Minibinder design review: a resolvase/invertase-type recombinase

The target was a resolvase/invertase-type recombinase catalytic domain-containing protein from Oscillospiraceae, possibly a single domain of it.

Target sequence: MMNRQSNKITALYCRVGGSCGDMDGLIRRNQMERLAGYAAGHGLQNSEFFCDWGIPGSTPERPEYQRMLREIEAGNVSDLIVVSINRLWREWEAGYEFFCSVLPNHDVTLHILQENSISTPQDLKDAAARYEELLALFQLESQRGGRK

Starting binder sequence: SESRKKLNKLMEMKTLEQLLKNIKDQLDELKKSSKNSKVTKEAIEEIESMIESQEEALQEEEEEDGEGEEDDDEFFDDMEDKMEANEAMIKLLQ

All structures and outcomes here were computed predictions, and none was tested in the laboratory.

1. K6R replaced Lys6, a residue in the binder's first helix with no lasting contact with the target. When it was introduced, predicted binding improved, and this variant became the working design. Arg6 made no lasting contact either. Elsewhere, binder Arg4 met target Leu135, binder Asp78 hydrogen-bonded to target Ser19, and binder Glu84 settled against target Ile27. Any benefit from the arginine was presumably indirect.

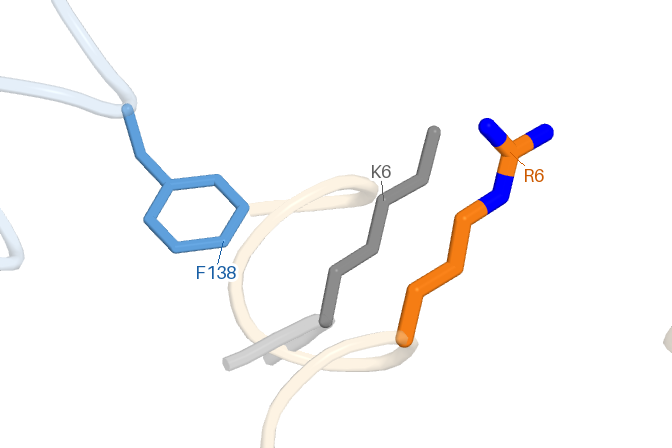
K6R near target Phe138, with the old side chain in gray, the new one in orange and the target's residues in blue. These views use one predicted model apiece and draw its polar contacts as dashes; the text counts only contacts that most of the models share.

2. N8W and M89I changed Asn8, which rested against target Trp92, and Met89, in the binder's third helix, which lay against target Met23. The pair yielded a binder predicted to grip the target far less firmly than the working design. The complex could not be modelled reliably, so no new contacts could be assigned. Either the bulky tryptophan or the branched isoleucine may have fitted poorly.

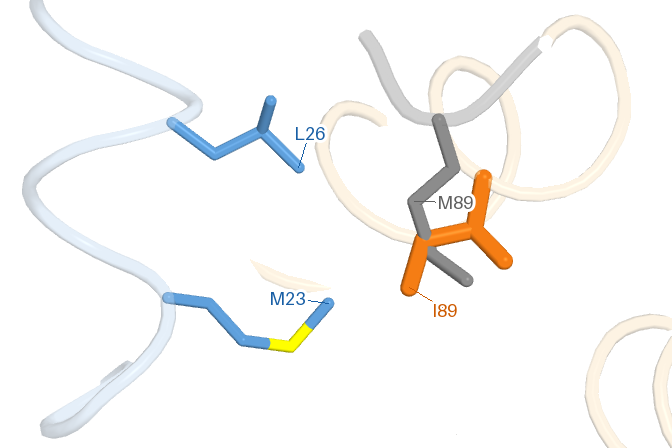
M89I with target Met23 and Leu26.

3. D81E and A88I both altered the third helix. Asp81 had hydrogen-bonded to the backbone of target Gly17 and Gly18 and formed a salt bridge with target Arg87, while Ala88 touched target Leu26 and Asn30. Following these replacements, the binder was predicted to bind more weakly. Both new residues kept the old partners, with Glu81 adding target Val16 and Ile88 adding target Ile27. However, binder Glu80 and Glu84 lost their hydrogen bonds to target Ser84 and Gln31, respectively. The larger side chains may have nudged the helix out of position.

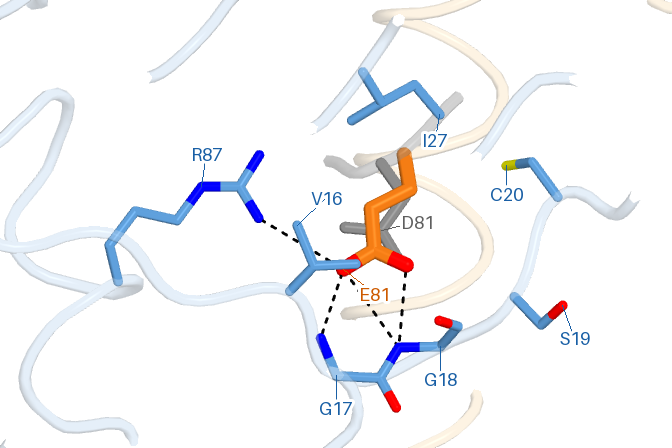
D81E with target Val16 through Cys20, Ile27 and Arg87.

4. D77A and E84F removed two acids from the binder. Asp77 had formed salt bridges with target Arg15 and Arg90, and Glu84 had touched target Ile27, hydrogen-bonded to Gln31 and paired with Arg87. The binder bearing both replacements underperformed the working design in the prediction. Ala77 only grazed target Arg90, and Phe84 leaned on target Val83 and Arg87. Nonpolar contact probably could not repay the lost charge pairing on this arginine-rich surface, though the two effects were not separated.

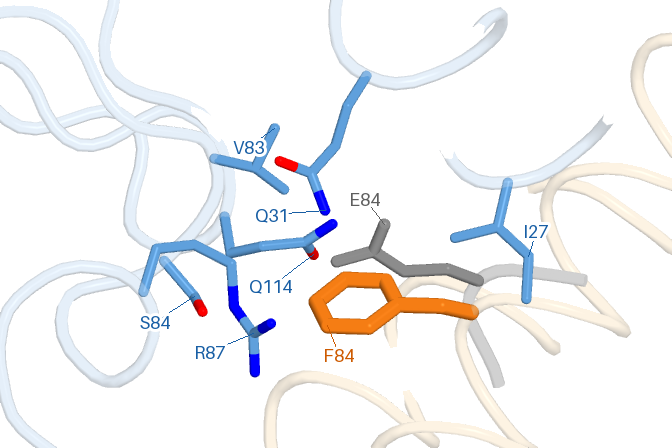
E84F with target Ile27, Gln31, Val83, Ser84, Arg87 and Gln114.

5. L7R replaced Leu7, which nestled against target Tyr131, Leu134 and Phe138 from the first helix. The variant was predicted to bind worse. Arg7 found no stable partner, and the neighboring binder residues Arg4 and Asn8 came away from target Leu135 and Trp92. This aromatic and aliphatic patch likely needed a hydrophobic partner, since covering it with a charged group would cost favorable interactions with water.

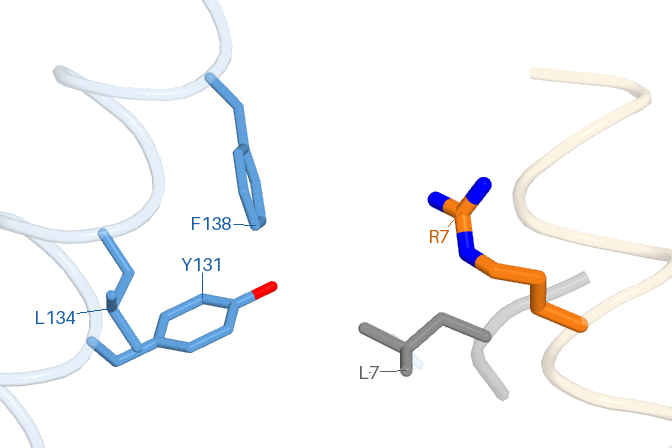
L7R with target Tyr131, Leu134 and Phe138.

6. R4F and D81K changed Arg4, which lay against target Trp92 and Leu135, and Asp81, which held the target's Gly17–Gly18 backbone and Arg87. The modelled variant associated far less readily than the working design. Phe4 merely brushed target Glu93. Lys81 moved to target Ser19 and Cys20, hydrogen-bonding to the Ser19 backbone and giving up the glycines and the salt bridge. A positive charge was probably ill suited to a site beside an arginine, but the phenylalanine may have contributed too.

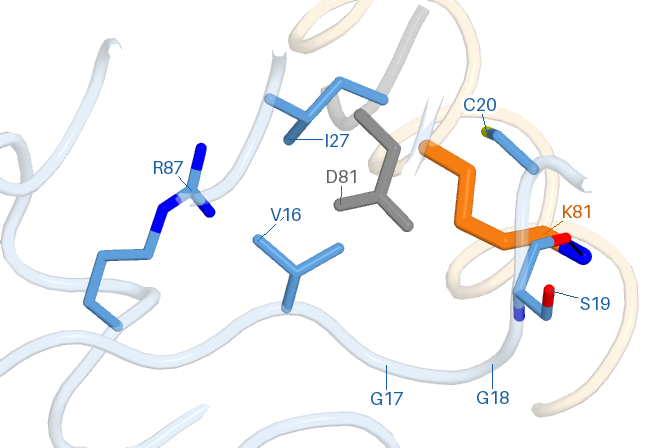
D81K with target Val16 through Cys20, Ile27 and Arg87.

7. N36K and D81E changed Asn36, a binder loop residue without a regular target partner, and again Asp81, at the target's glycine loop and Arg87. When they were introduced into the working design, predicted binding declined sharply. Lys36 stayed out of the interface. Glu81 touched target Val16 and Gly18 and kept the Gly18 hydrogen bond, but lost Gly17 and Arg87. Both variants containing Glu81 fared worse, suggesting that the extra methylene was unwelcome. Neither isolated it, and the contacts did not establish why this drop was larger.

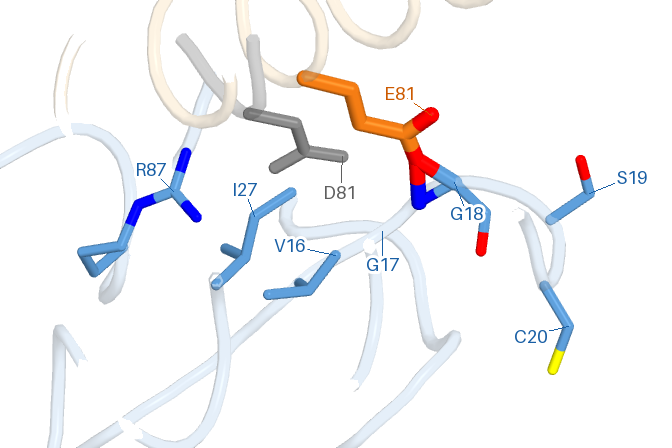
D81E with target Val16 through Cys20, Ile27 and Arg87.

8. L7K returned to Leu7 and its contacts with target Tyr131, Leu134 and Phe138. It yielded a binder expected to hold the target less firmly. Like arginine, Lys7 failed to engage the patch, and binder Arg4 and Asn8 again lost target Leu135 and Trp92. The two single replacements together suggested that a long aliphatic stem could not stand in for leucine when it ended in a positive charge.

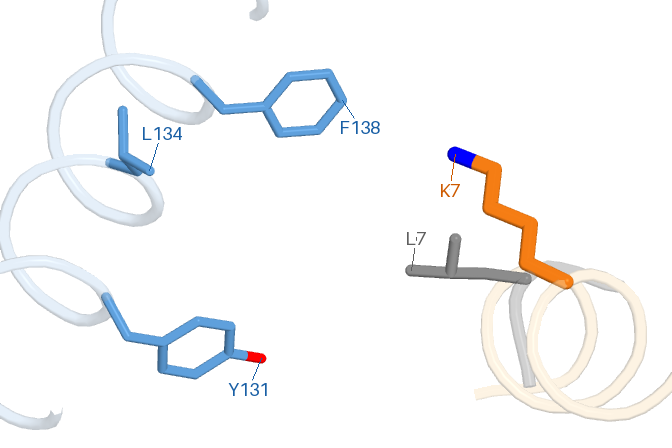
L7K with target Tyr131, Leu134 and Phe138.

9. D81Q put a longer, neutral amide in place of Asp81, the partner of target Gly17, Gly18 and Arg87. Following this replacement, modelled binding was weaker. Gln81 touched target Val16 and hydrogen-bonded to the backbone of Gly18 and Ser19, but the Arg87 salt bridge was gone, as was the hydrogen bond from binder Asp78 to target Ser19. This single change supported a preference for aspartate, whose short carboxylate could engage both the glycine backbone and the arginine.

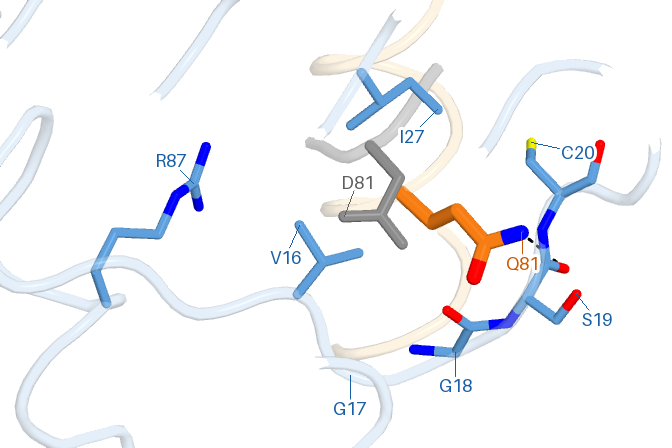
D81Q with target Val16 through Cys20, Ile27 and Arg87.

10. D81N and A88Y changed Asp81, at the target's glycines and Arg87, and Ala88, against target Leu26 and Asn30. The binder bearing them was predicted to underperform the working design. Asn81 kept the hydrogen bond to target Gly17 and touched Cys20, but lost Gly18 and Arg87. Tyr88 added target Met23 to the alanine's partners. Matching aspartate's size without its charge may have been insufficient, although the bulky tyrosine could also have been responsible.

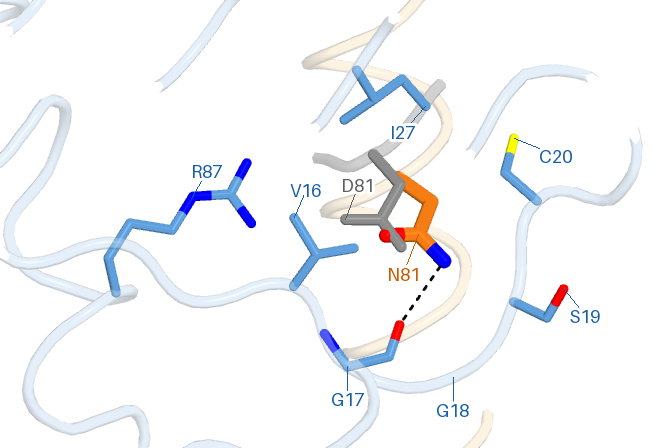
D81N with target Val16 through Cys20, Ile27 and Arg87.

11. E80Q neutralized binder Glu80, which hydrogen-bonded to target Ser84, lay along Arg87 and formed salt bridges with Arg87 and Arg90. The variant was predicted to bind better and became the working design. Gln80 kept the Ser84 bond and the contact with Arg87, and it hydrogen-bonded to Arg90. Binder Thr15 also gained a backbone hydrogen bond with target Gln114. With binder Asp77, Asp81 and Glu84 nearby, an amide may have relieved crowding of negative charge while preserving polar contacts.

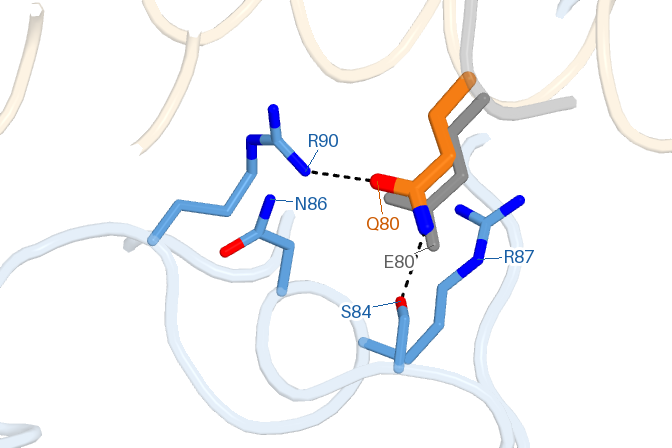
E80Q with target Ser84, Asn86, Arg87 and Arg90.

12. E69R reversed the charge of Glu69, a binder loop residue with no persistent target contact. The modelled variant associated about as readily as the working design and was not kept. Arg69 also remained clear of the target, which probably explained why its charge mattered so little.

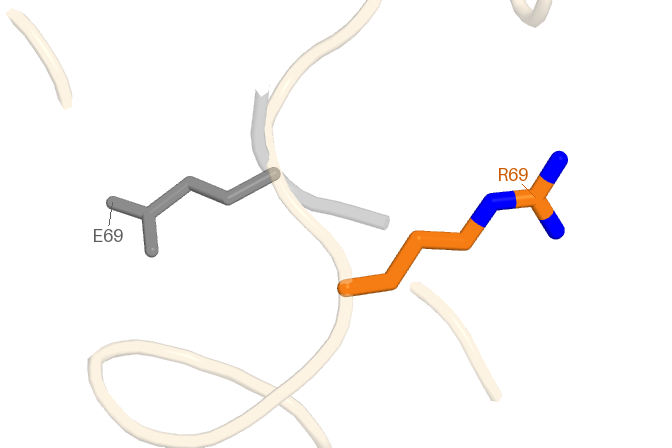
E69R, with no target residue close enough to be drawn.

13. R4K and E12N both altered the first helix. Arg4 by then formed a salt bridge with target Glu93 and touched Leu135, while Glu12 hydrogen-bonded to target Asn86 and paired with Arg90. When both replacements were introduced, predicted binding improved, and the variant became the working design. Lys4 kept the Glu93 salt bridge but left Leu135. Asn12 hydrogen-bonded to target Asn86 and Arg90, including the Arg90 backbone, and binder Asn8 gained a hydrogen bond to the backbone of target Trp92. The shorter side chains may have let the helix sit closer, but neither could be credited alone.

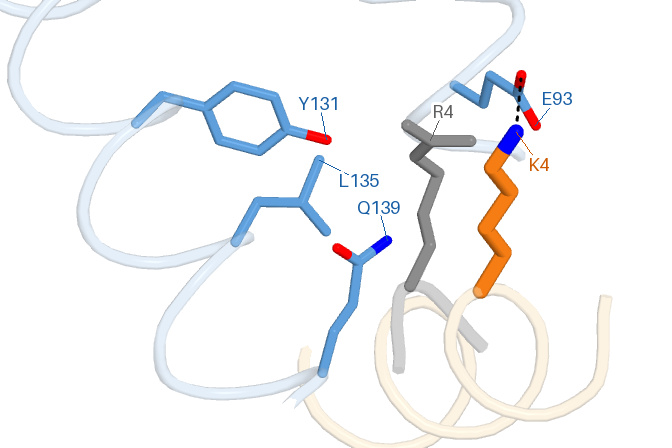
R4K with target Glu93, Tyr131, Leu135 and Gln139.

14. K4N replaced the newly adopted Lys4, the salt-bridge partner of target Glu93. It yielded a binder predicted to grip about as firmly as the working design, and Lys4 was retained. Asn4 stayed against target Glu93 and hydrogen-bonded to it, while binder Leu7 lost touch with target Phe138. A neutral hydrogen bond apparently served here as well as a charge pair.

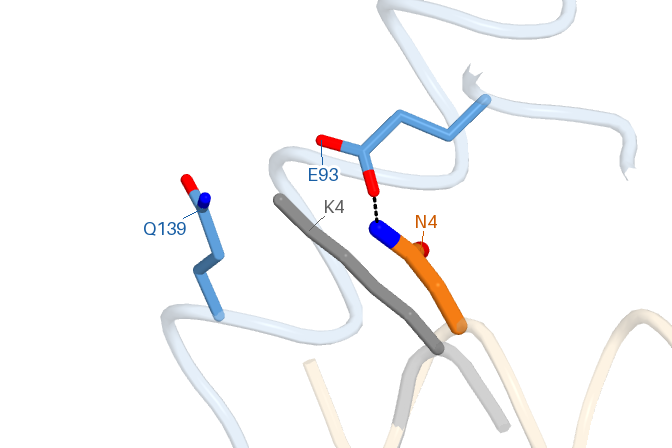
K4N with target Glu93 and Gln139.

15. S3A removed the hydroxyl from binder Ser3, which rested against target Gln139. Following this replacement, predicted binding was essentially as strong as before, and Ser3 stayed. Ala3 touched target Phe138 as well as Gln139, and binder Arg6 formed a salt bridge with target Glu141. The hydroxyl seemed dispensable, and the added contacts brought no evident benefit.

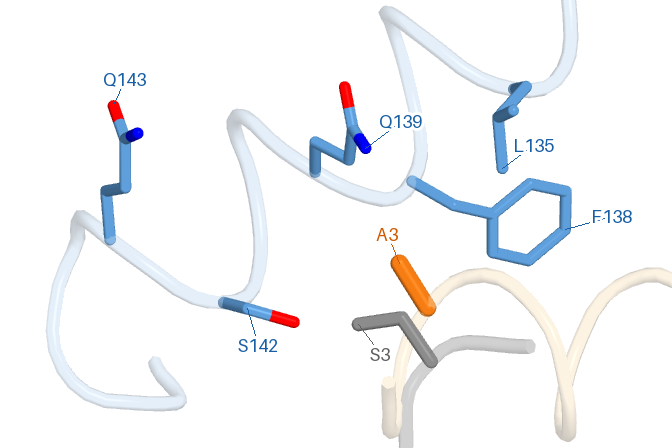
S3A with target Leu135, Phe138, Gln139, Ser142 and Gln143.

16. Q80E restored the original acid in place of Gln80, which hydrogen-bonded to target Ser84 and Arg90 and lay along Arg87. The binder bearing it fell short of the working design in the prediction. Glu80 formed a salt bridge with target Arg87 but lost the Arg90 hydrogen bond, and binder Asp77 lost its own bridge to Arg87. The acids may have competed for the same arginine. Glutamine had now been favored over glutamate here in two different backgrounds.

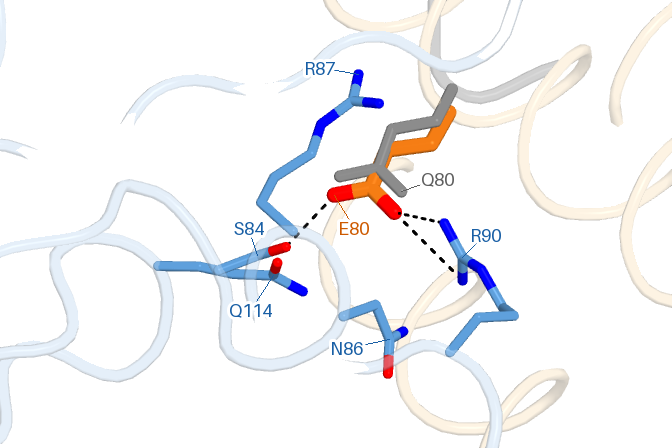
Q80E with target Ser84, Asn86, Arg87, Arg90 and Gln114.

17. L10F replaced binder Leu10, which leaned against target Phe138. The variant was predicted to bind about equally well and was not carried forward. Phe10 made the same contact and reached no further partner, suggesting that either hydrophobic side chain was enough at this edge of the patch.

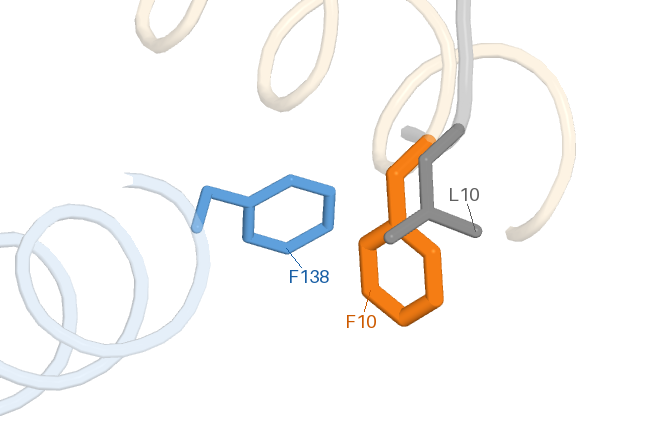
L10F with target Phe138.

18. E84D shortened binder Glu84, which hydrogen-bonded to target Gln31 and formed a salt bridge with Arg87. The modelled variant associated less readily than the working design. Asp84 kept the bridge and touched target Ile27 but no longer bonded to Gln31. Binder Asn12 and Gln80 also lost hydrogen bonds to target Arg90, and binder Asp77 lost its bridge to target Arg87. Charge alone seemed insufficient, and glutamate's reach probably helped hold the surrounding network together.

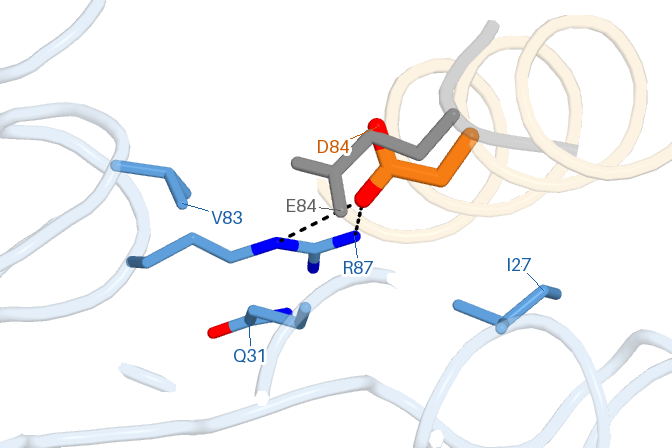
E84D with target Ile27, Gln31, Val83 and Arg87.

The best design overall was variant 13, carrying R4K, K6R, E12N and E80Q. It was predicted to bind far better than the starting design, and its interface was modelled with confidence.

Final binder sequence: SESKKRLNKLMNMKTLEQLLKNIKDQLDELKKSSKNSKVTKEAIEEIESMIESQEEALQEEEEEDGEGEEDDDEFFDDMQDKMEANEAMIKLLQ

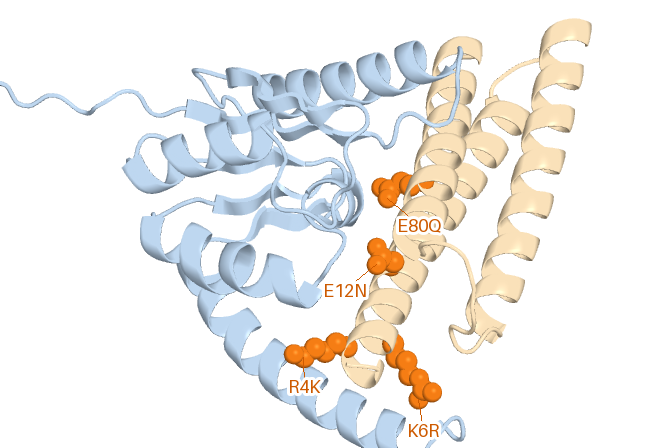
The whole final complex, with the target in pale blue, the binder in pale orange and the side chains that differ from the start as orange spheres.

The predictions favored a binder that met this target with two helices. On the third helix, they favored carefully placed acids facing target Arg15, Arg87 and Arg90: a short aspartate at position 81, which also held the target's Gly17–Gly18 backbone, a longer glutamate at 84 to reach target Gln31, and probably aspartate at 77. Position 80, amid these acids, did better as neutral glutamine. Farther along, binder Ala85, Ala88, Met89 and Leu92 covered target Met23, Leu26 and Ile27, though none was tested alone.

On the first helix, the predictions favored hydrophobic leucine at position 7 against target Tyr131, Leu135 and Phe138, with leucine or phenylalanine at 10. Binder Asn8 and Asn12 supplied hydrogen bonds around target Arg90 through Trp92. Lysine or asparagine at 4 suited target Glu93, and serine or alanine served at 3. Arginine at 6 helped for reasons the contacts left unclear.

The changes to avoid, on these predictions, were a positive charge at binder position 7, a longer or non-acidic residue at 81, glutamate at 80 and a shortened acid at 84. Bulk at 88, and the pairing of tryptophan at 8 with isoleucine at 89, also warranted caution, although that evidence came only from double replacements.